A patch of protein surface that mixes greasy side chains with long, positively charged ones poses a double problem: a binder has to cover the hydrocarbon while leaving each polar group either a partner or access to water. The target here, LlaIC from Bacilli, presents such a patch across helices and a loop. The binder is a 117-residue nanobody.

Target sequence, possibly one domain of the full protein: MGFSYERLWELTLKRRINKTSLRDMAGITNSTLSRLSKDETVSMEALARLCEALQCQLEEIIEYKLENKDRVE

Starting nanobody: QVQLQESGGGLVQAGGSLRLSCAASGSTSGIDMMGWYRQAPGKQRELVAVIADEHTYLADSVKGRFTISRDNAKNTVYLQMDSLRPEDTAVYYCNAQVPLYIIQDYWGQGTQVTVSS

Predicted structure:
Amino acid sequence: MGFSYERLWELTLKRRINKTSLRDMAGITNSTLSRLSKDETVSMEALARLCEALQCQLEEIIEYKLENKDRVE
Amino acid sequence: QVQLQESGGGLVQAGGSLRLSCAASGSTSGIDMMGWYRQAPGKQRELVAVIADEHTYLADSVKGRFTISRDNAKNTVYLQMDSLRPEDTAVYYCNAQVPLYIIQDYWGQGTQVTVSS
């Protein structure tokens, strides 16, 4: 699965928001926070809460990285 | 109470490298985020890099040239600065954030980096 939340973490560090503060601002659970940290799926509702808390668009949080078949992984 | 001590600054020719260190002491168990800011004469202080857990952020102006890392055993954060340019000349400040009852920011005294052409 090619989902990545790297943009989310870069944005939060740029704004000096730690993970605990992000959880509380967005009203998400520790389970959701853990899944975000592992690049796992979360609900569309959780993504919306993140966008509202950070006042950003969805593309600033999540991306889907297509596999480069010419690369050795 | 957290004290931050920067070291590693100095004068270097353009294209050279420096490694800044920031050692944290005192009540360090609560430190969540550490980072580097810089301020050139007559300019606003700007964020350079941040590290928290396994995630890092680097400002666009230094991406590809600077690397931030942390030695948790020593409570020390490093800024490796490669391919230095005259526009990197500034006082570099270490910062630590502690999210206790209120979010507390701690700052070092700063270390001068001067890049000559």

All structures and binding effects described here are predicted by computation, not measured at the bench. Numbering runs sequentially along each chain, without an antibody scheme, and residues belong to the binder unless marked as the target's.

At the start, the loop arginine, target R16, has hydrogen bonds from Y37 and N95, another to its backbone from Q97, and a salt bridge with D105. D32 and M33 meet the same loop, while L47, V50, H55 and Y57 lie against helical target residues W9, L13 and K14. Each trial makes one swap in the incumbent, the best design so far, and is judged against it.

Trial 1, L58H, is predicted to be affinity-neutral. Neither leucine nor histidine at this CDR2 position keeps up a contact with the target, so the added polarity probably has little to act on. L58 stays.

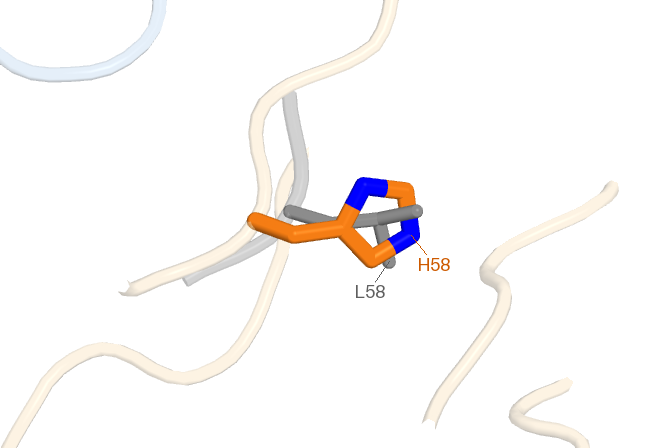
L58H, with no target residue near enough to draw; close-ups show the old side chain in gray, the new in orange and target residues in blue. Here and below, any dashes link polar atoms that lie close in one sampled model; the discussion ignores those that don't recur across predictions.

In trial 2, the computed effect of D105S on binding is null. Serine gives up the CDR3 salt bridge to target R16, while framework Y37 gains packing against that arginine. The packing may compensate, or the ion pair may be worth little. The incumbent stands.

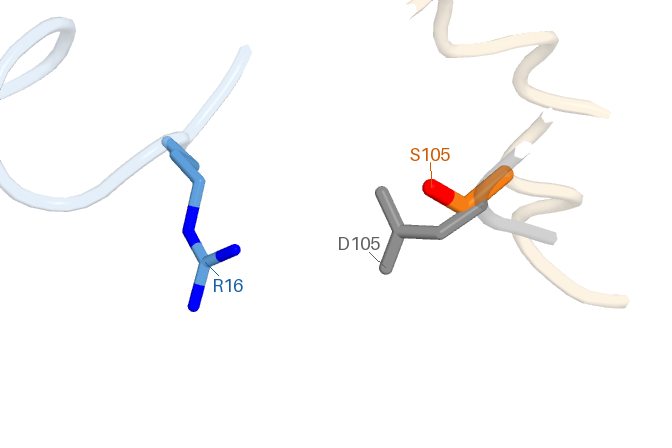
D105S beside target R16.

Given A52G in trial 3, binding is expected to be essentially unaltered. This CDR2 alanine only grazes target L13, as does glycine, suggesting that the methyl group contributes little. A52 is retained.

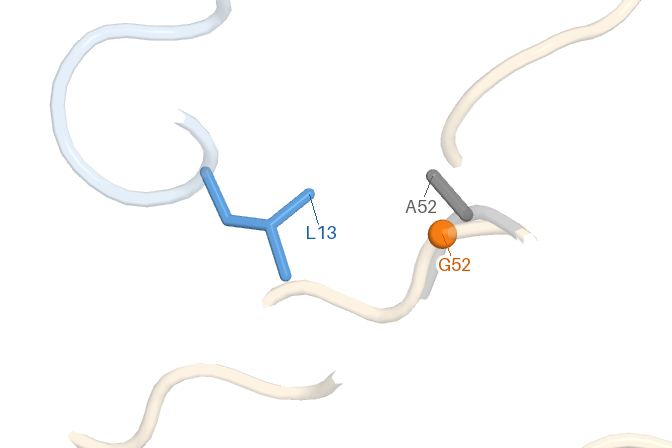
A52G beside target L13.

Trial 4, D32N, is modelled as affinity-reducing. The CDR1 aspartate hydrogen-bonds to target N18, whereas asparagine merely rests against it. Q97 picks up a hydrogen bond to target N18, but this apparently does not replace the one from the charged carboxylate. The swap is dropped.

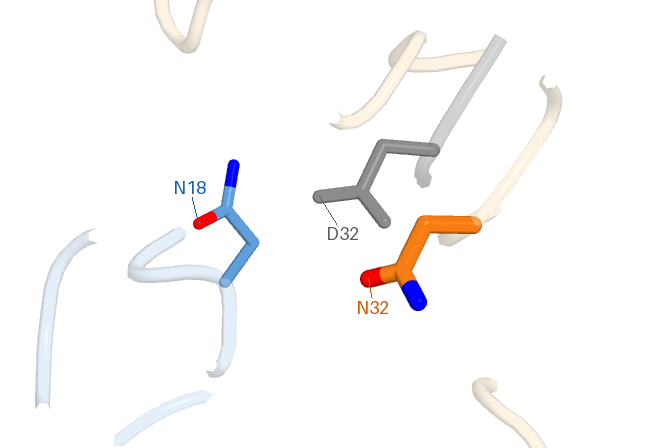
D32N with target N18.

For M33Q in trial 5, the predicted effect is unfavorable. Methionine in CDR1 lies across target L13, R16, I17 and N18, and the glutamine variant cannot be placed reliably. Losing a flexible nonpolar contact is a plausible cause, though there are no dependable new contacts to check. The incumbent is unchanged.

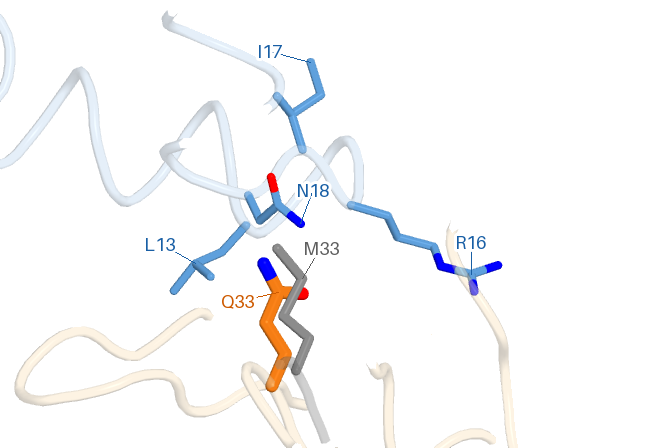
M33Q among target L13, R16, I17 and N18.

With Q97R in trial 6, the expectation is improved binding. Arginine preserves this CDR3 position's hydrogen bond to the backbone of target R16, but brings a positive charge close to that residue's own, and M33 loses its packing on target L13. These contacts do not explain the gain. Q97R enters the incumbent.

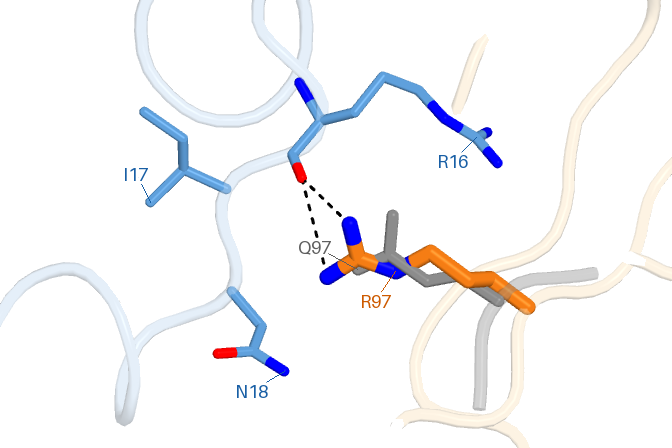
Q97R alongside target R16, I17 and N18.

Trial 7 repeats M33Q, now with R97 present, and is predicted to be affinity-enhancing. Where methionine lies against target R16 and N18, glutamine contacts target L13 and R16 and hydrogen-bonds to both target R16 and the backbone of target I17. Elsewhere, L47 gains packing on target K14 and V50 on target R16, while the D105 salt bridge disappears.

An amide can both donate and accept hydrogen bonds, which suits a loop with available backbone groups. Since Q97R is the only difference from trial 5, the benefit appears to depend on that arginine. The incumbent now carries both swaps.

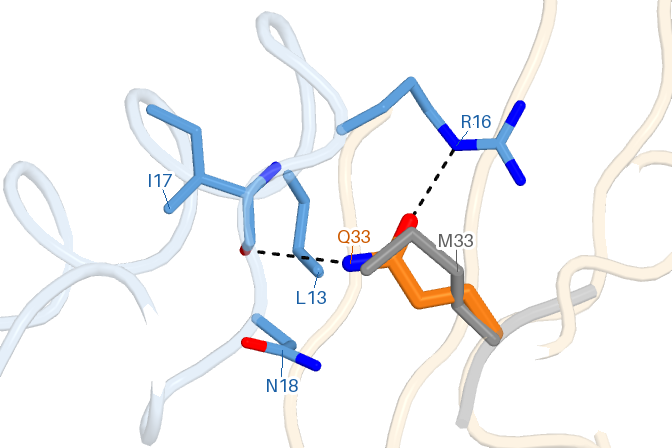
M33Q in the R97 background, with target L13, R16, I17 and N18.

In trial 8, V50D has a strongly unfavorable computed effect. The CDR2 valine sits against target L13 and R16, and with aspartate no trustworthy binding arrangement emerges. Burying a carboxylate beside leucine probably costs more than the nearby arginine can repay. V50 stays.

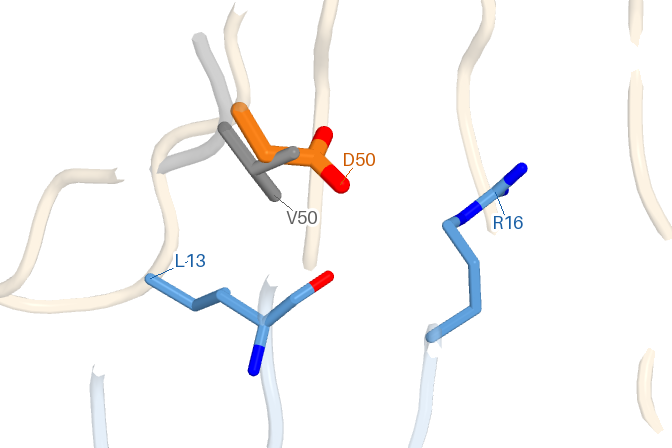
V50D with target L13 and R16.

Given H55T in trial 9, binding is expected to diminish. Histidine in CDR2 rests on target W9, while threonine touches both target W9 and L13. Reaching another residue does not help, perhaps because a flat ring fits against tryptophan better than a small branched group does. H55 is kept.

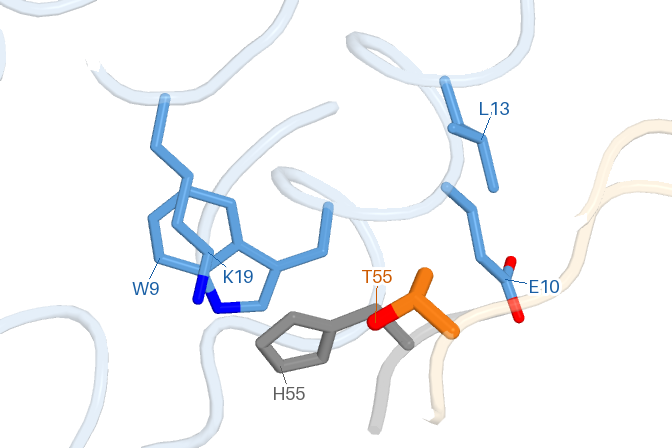
H55T near target W9, E10, L13 and K19.

Trial 10, Y57V, is modelled as sharply affinity-reducing. This CDR2 tyrosine covers target L13 and K14, and the valine variant has no convincing docked position. A broad ring likely suits the leucine and the hydrocarbon stem of the lysine in a way valine cannot match. The swap is rejected.

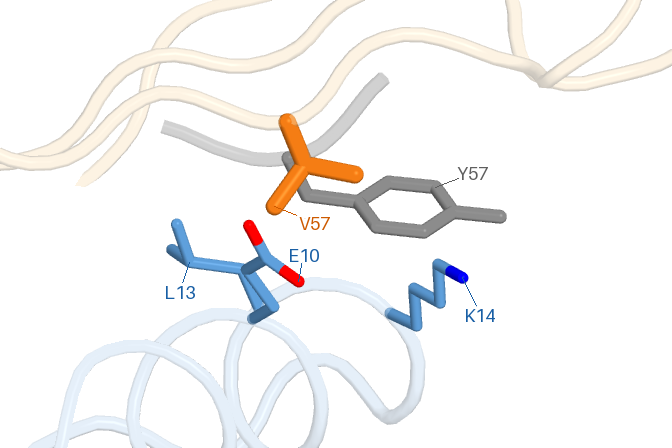
Y57V facing target E10, L13 and K14.

For T56I in trial 11, the predicted effect is null. Threonine at this CDR2 position only brushes target E10 and L13, and isoleucine does the same. The extra hydrocarbon seems to find nothing to cover, and T56 remains.

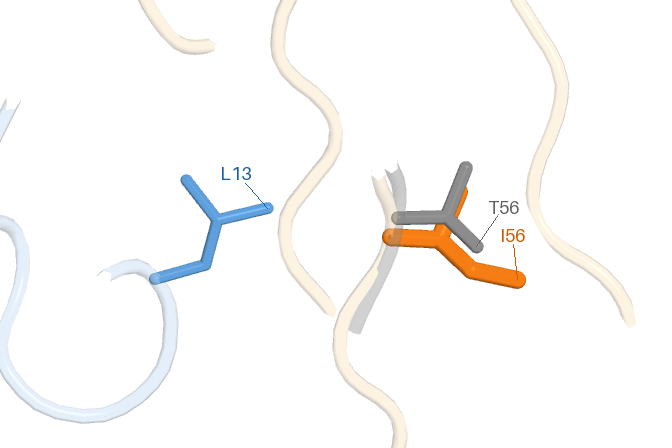
T56I near target L13.

With H55I in trial 12, weaker binding is expected. Like threonine, isoleucine contacts target L13 as well as target W9, the histidine's partner. A polar and a nonpolar branched replacement both fall short, which points to histidine's ring shape or particular chemistry as the useful feature. The incumbent holds.

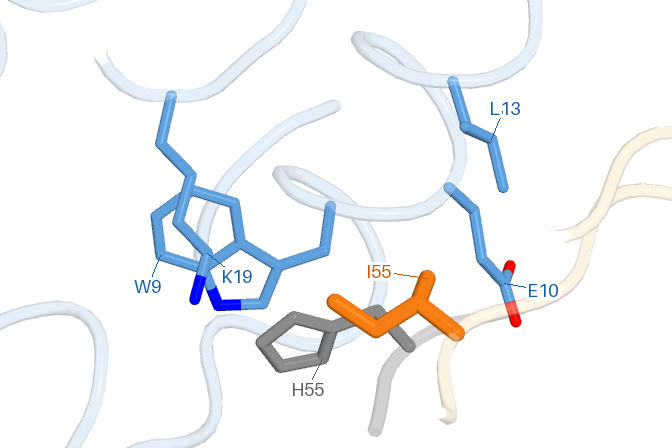
H55I near target W9, E10, L13 and K19.

Trial 13, V50Y, is computed to be strongly affinity-reducing. Valine's fit against target L13 and R16 gives way to a complex that cannot be modelled with confidence. Tyrosine may simply be too large; taken with V50D, this suggests a space suited to something compact and nonpolar. Valine is retained.

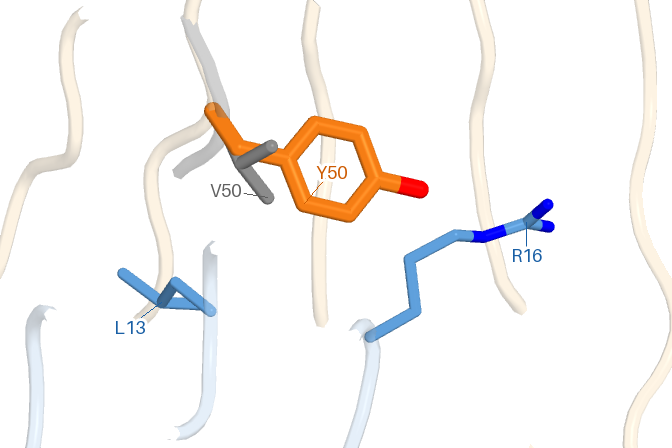
V50Y with target L13 and R16.

In trial 14, the predicted effect of Y57G is highly unfavorable. Glycine removes the whole side chain that lies over target L13 and K14, and the binder's placement becomes uncertain. This fits the idea that the ring supplies important packing, and Y57 stays.

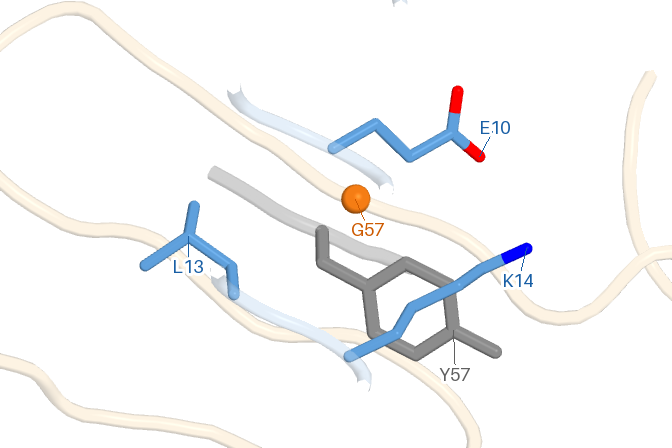
Y57G facing target E10, L13 and K14.

Given P99G in trial 15, binding is expected to improve. Proline and glycine alike make only glancing contact with target N18, but their CDR3 neighbors change. L100 now packs against target N18 and hydrogen-bonds to it through the binder's backbone, and Y101 settles onto target T20. D32 loses its hydrogen bond to target N18.

Proline restricts backbone geometry and glycine frees it, so the swap plausibly lets CDR3 take a shape that meets the target better. P99G joins Q97R and M33Q in the incumbent.

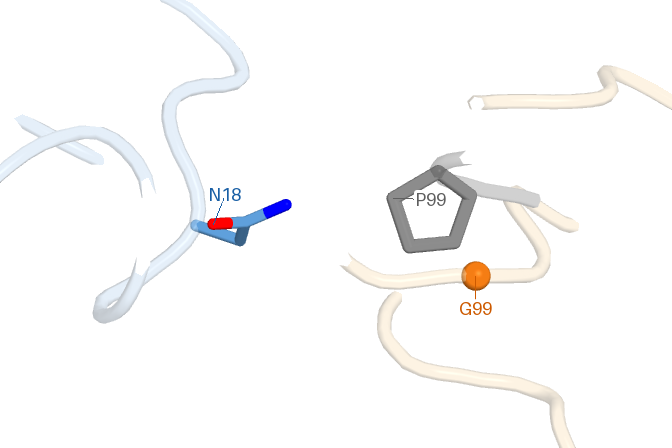
P99G beside target N18.

Trial 16 tests Y57G on this new incumbent, and the prediction is affinity-reducing. Tyrosine's packing on target L13 and K14 dwindles to a marginal touch. Target K14 gains a hydrogen bond from the L58 backbone and a salt bridge with D60, but also has the like charge of K63 nearby. Q33 loses its bond to the backbone of target I17. The new polar contacts may soften the loss of the ring without making it good, and the swap is discarded.

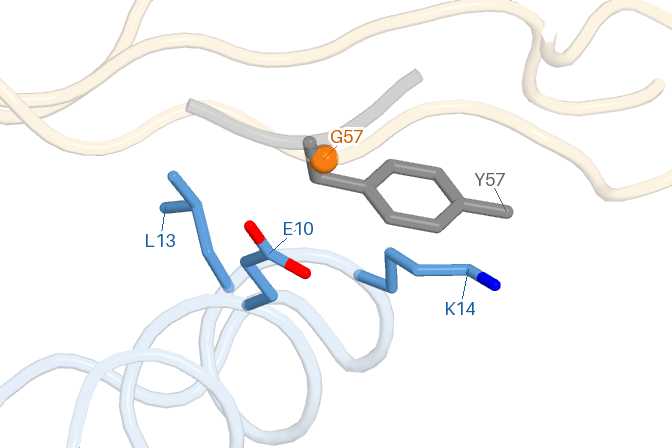
Y57G in the G99 background, with target E10, L13 and K14.

For T56N in trial 17, the modelled effect on binding is null. Asparagine skims target E10 and L13 just as threonine does, and its amide finds no hydrogen-bond partner on the target. The incumbent stands.

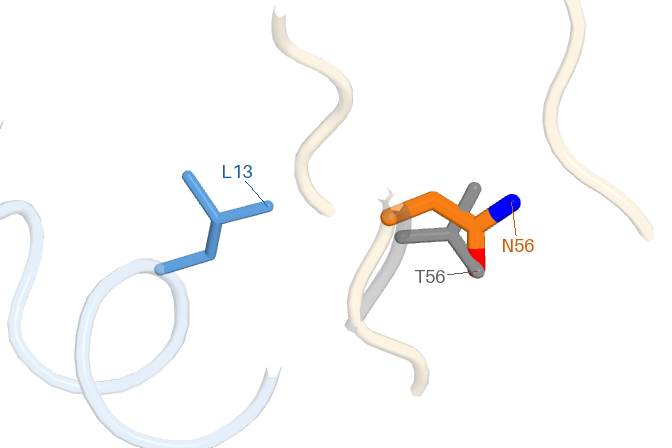
T56N near target L13.

With Y57V retested in trial 18, binding is expected to be greatly diminished. Valine keeps contact with target L13 and K14 and adds target E10, yet Q33 again loses its bond to the backbone of target I17. Tyrosine may therefore help seat the binder so that this bond can form. Size alone cannot be the explanation, since valine fares worse than glycine in this background. Y57 is kept.

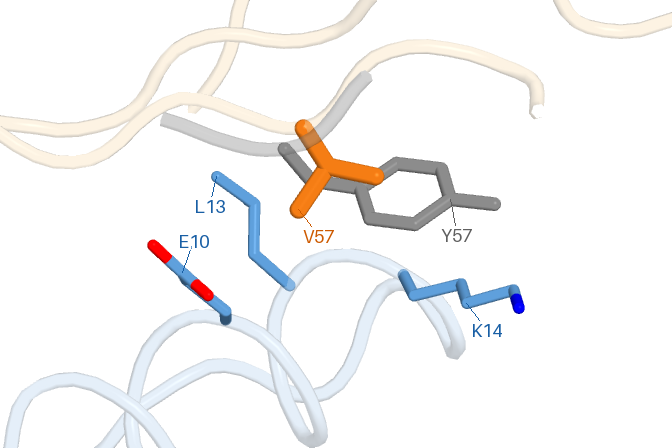
Y57V in the G99 background, with target E10, L13 and K14.

Trial 19, T56A, is predicted to be affinity-neutral. Alanine has the same faint contact with target E10 and L13 as threonine. With isoleucine and asparagine also making little difference, this side chain appears peripheral, and the swap is not adopted.

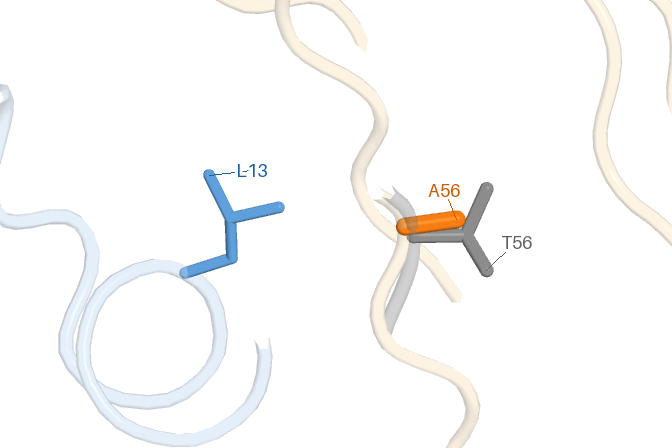
T56A near target L13.

The best design overall carries M33Q, Q97R and P99G. It is predicted to bind far better than the starting nanobody, with moderate confidence in the modelled interface.

Final sequence: QVQLQESGGGLVQAGGSLRLSCAASGSTSGIDQMGWYRQAPGKQRELVAVIADEHTYLADSVKGRFTISRDNAKNTVYLQMDSLRPEDTAVYYCNARVGLYIIQDYWGQGTQVTVSS

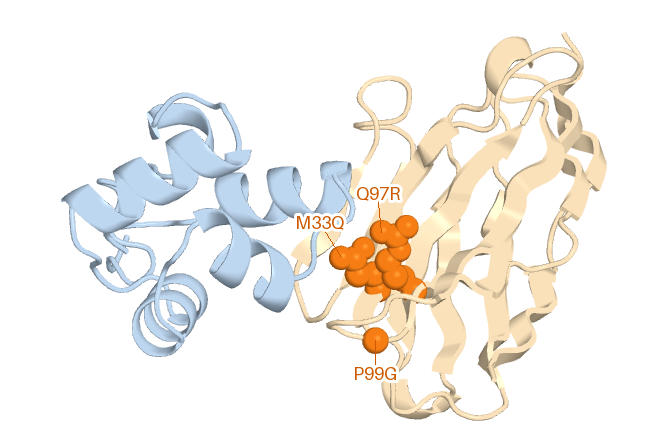
The whole final complex, with the target in pale blue, the binder in pale orange and the side chains changed by M33Q, Q97R and P99G as orange spheres.

At the target's loop, the predictions favor hydrogen bonding. Q33, Y37, N95 and R97 surround target R16, and Q33 also reaches the backbone of target I17, although glutamine is favored there only once R97 is present. The salt bridge from position 105 appears dispensable. A flexible glycine at 99 is preferred to proline, with L100 and Y101 then meeting target N18 and T20. Aspartate beats asparagine at 32 in the starting design, though its hydrogen bond is absent from the final one.

On the helical surface, the predictions favor well-fitted packing: histidine at 55 against target W9, a compact nonpolar valine at 50 against target L13 and R16, and tyrosine at 57 across target L13 and K14, with L47 also against that lysine. Positions 52, 56 and 58 tolerate the swaps tried but gain nothing from them. The changes to avoid are a small or branched replacement for the ring at 57, a branched one at 55, and negative charge or bulk at 50.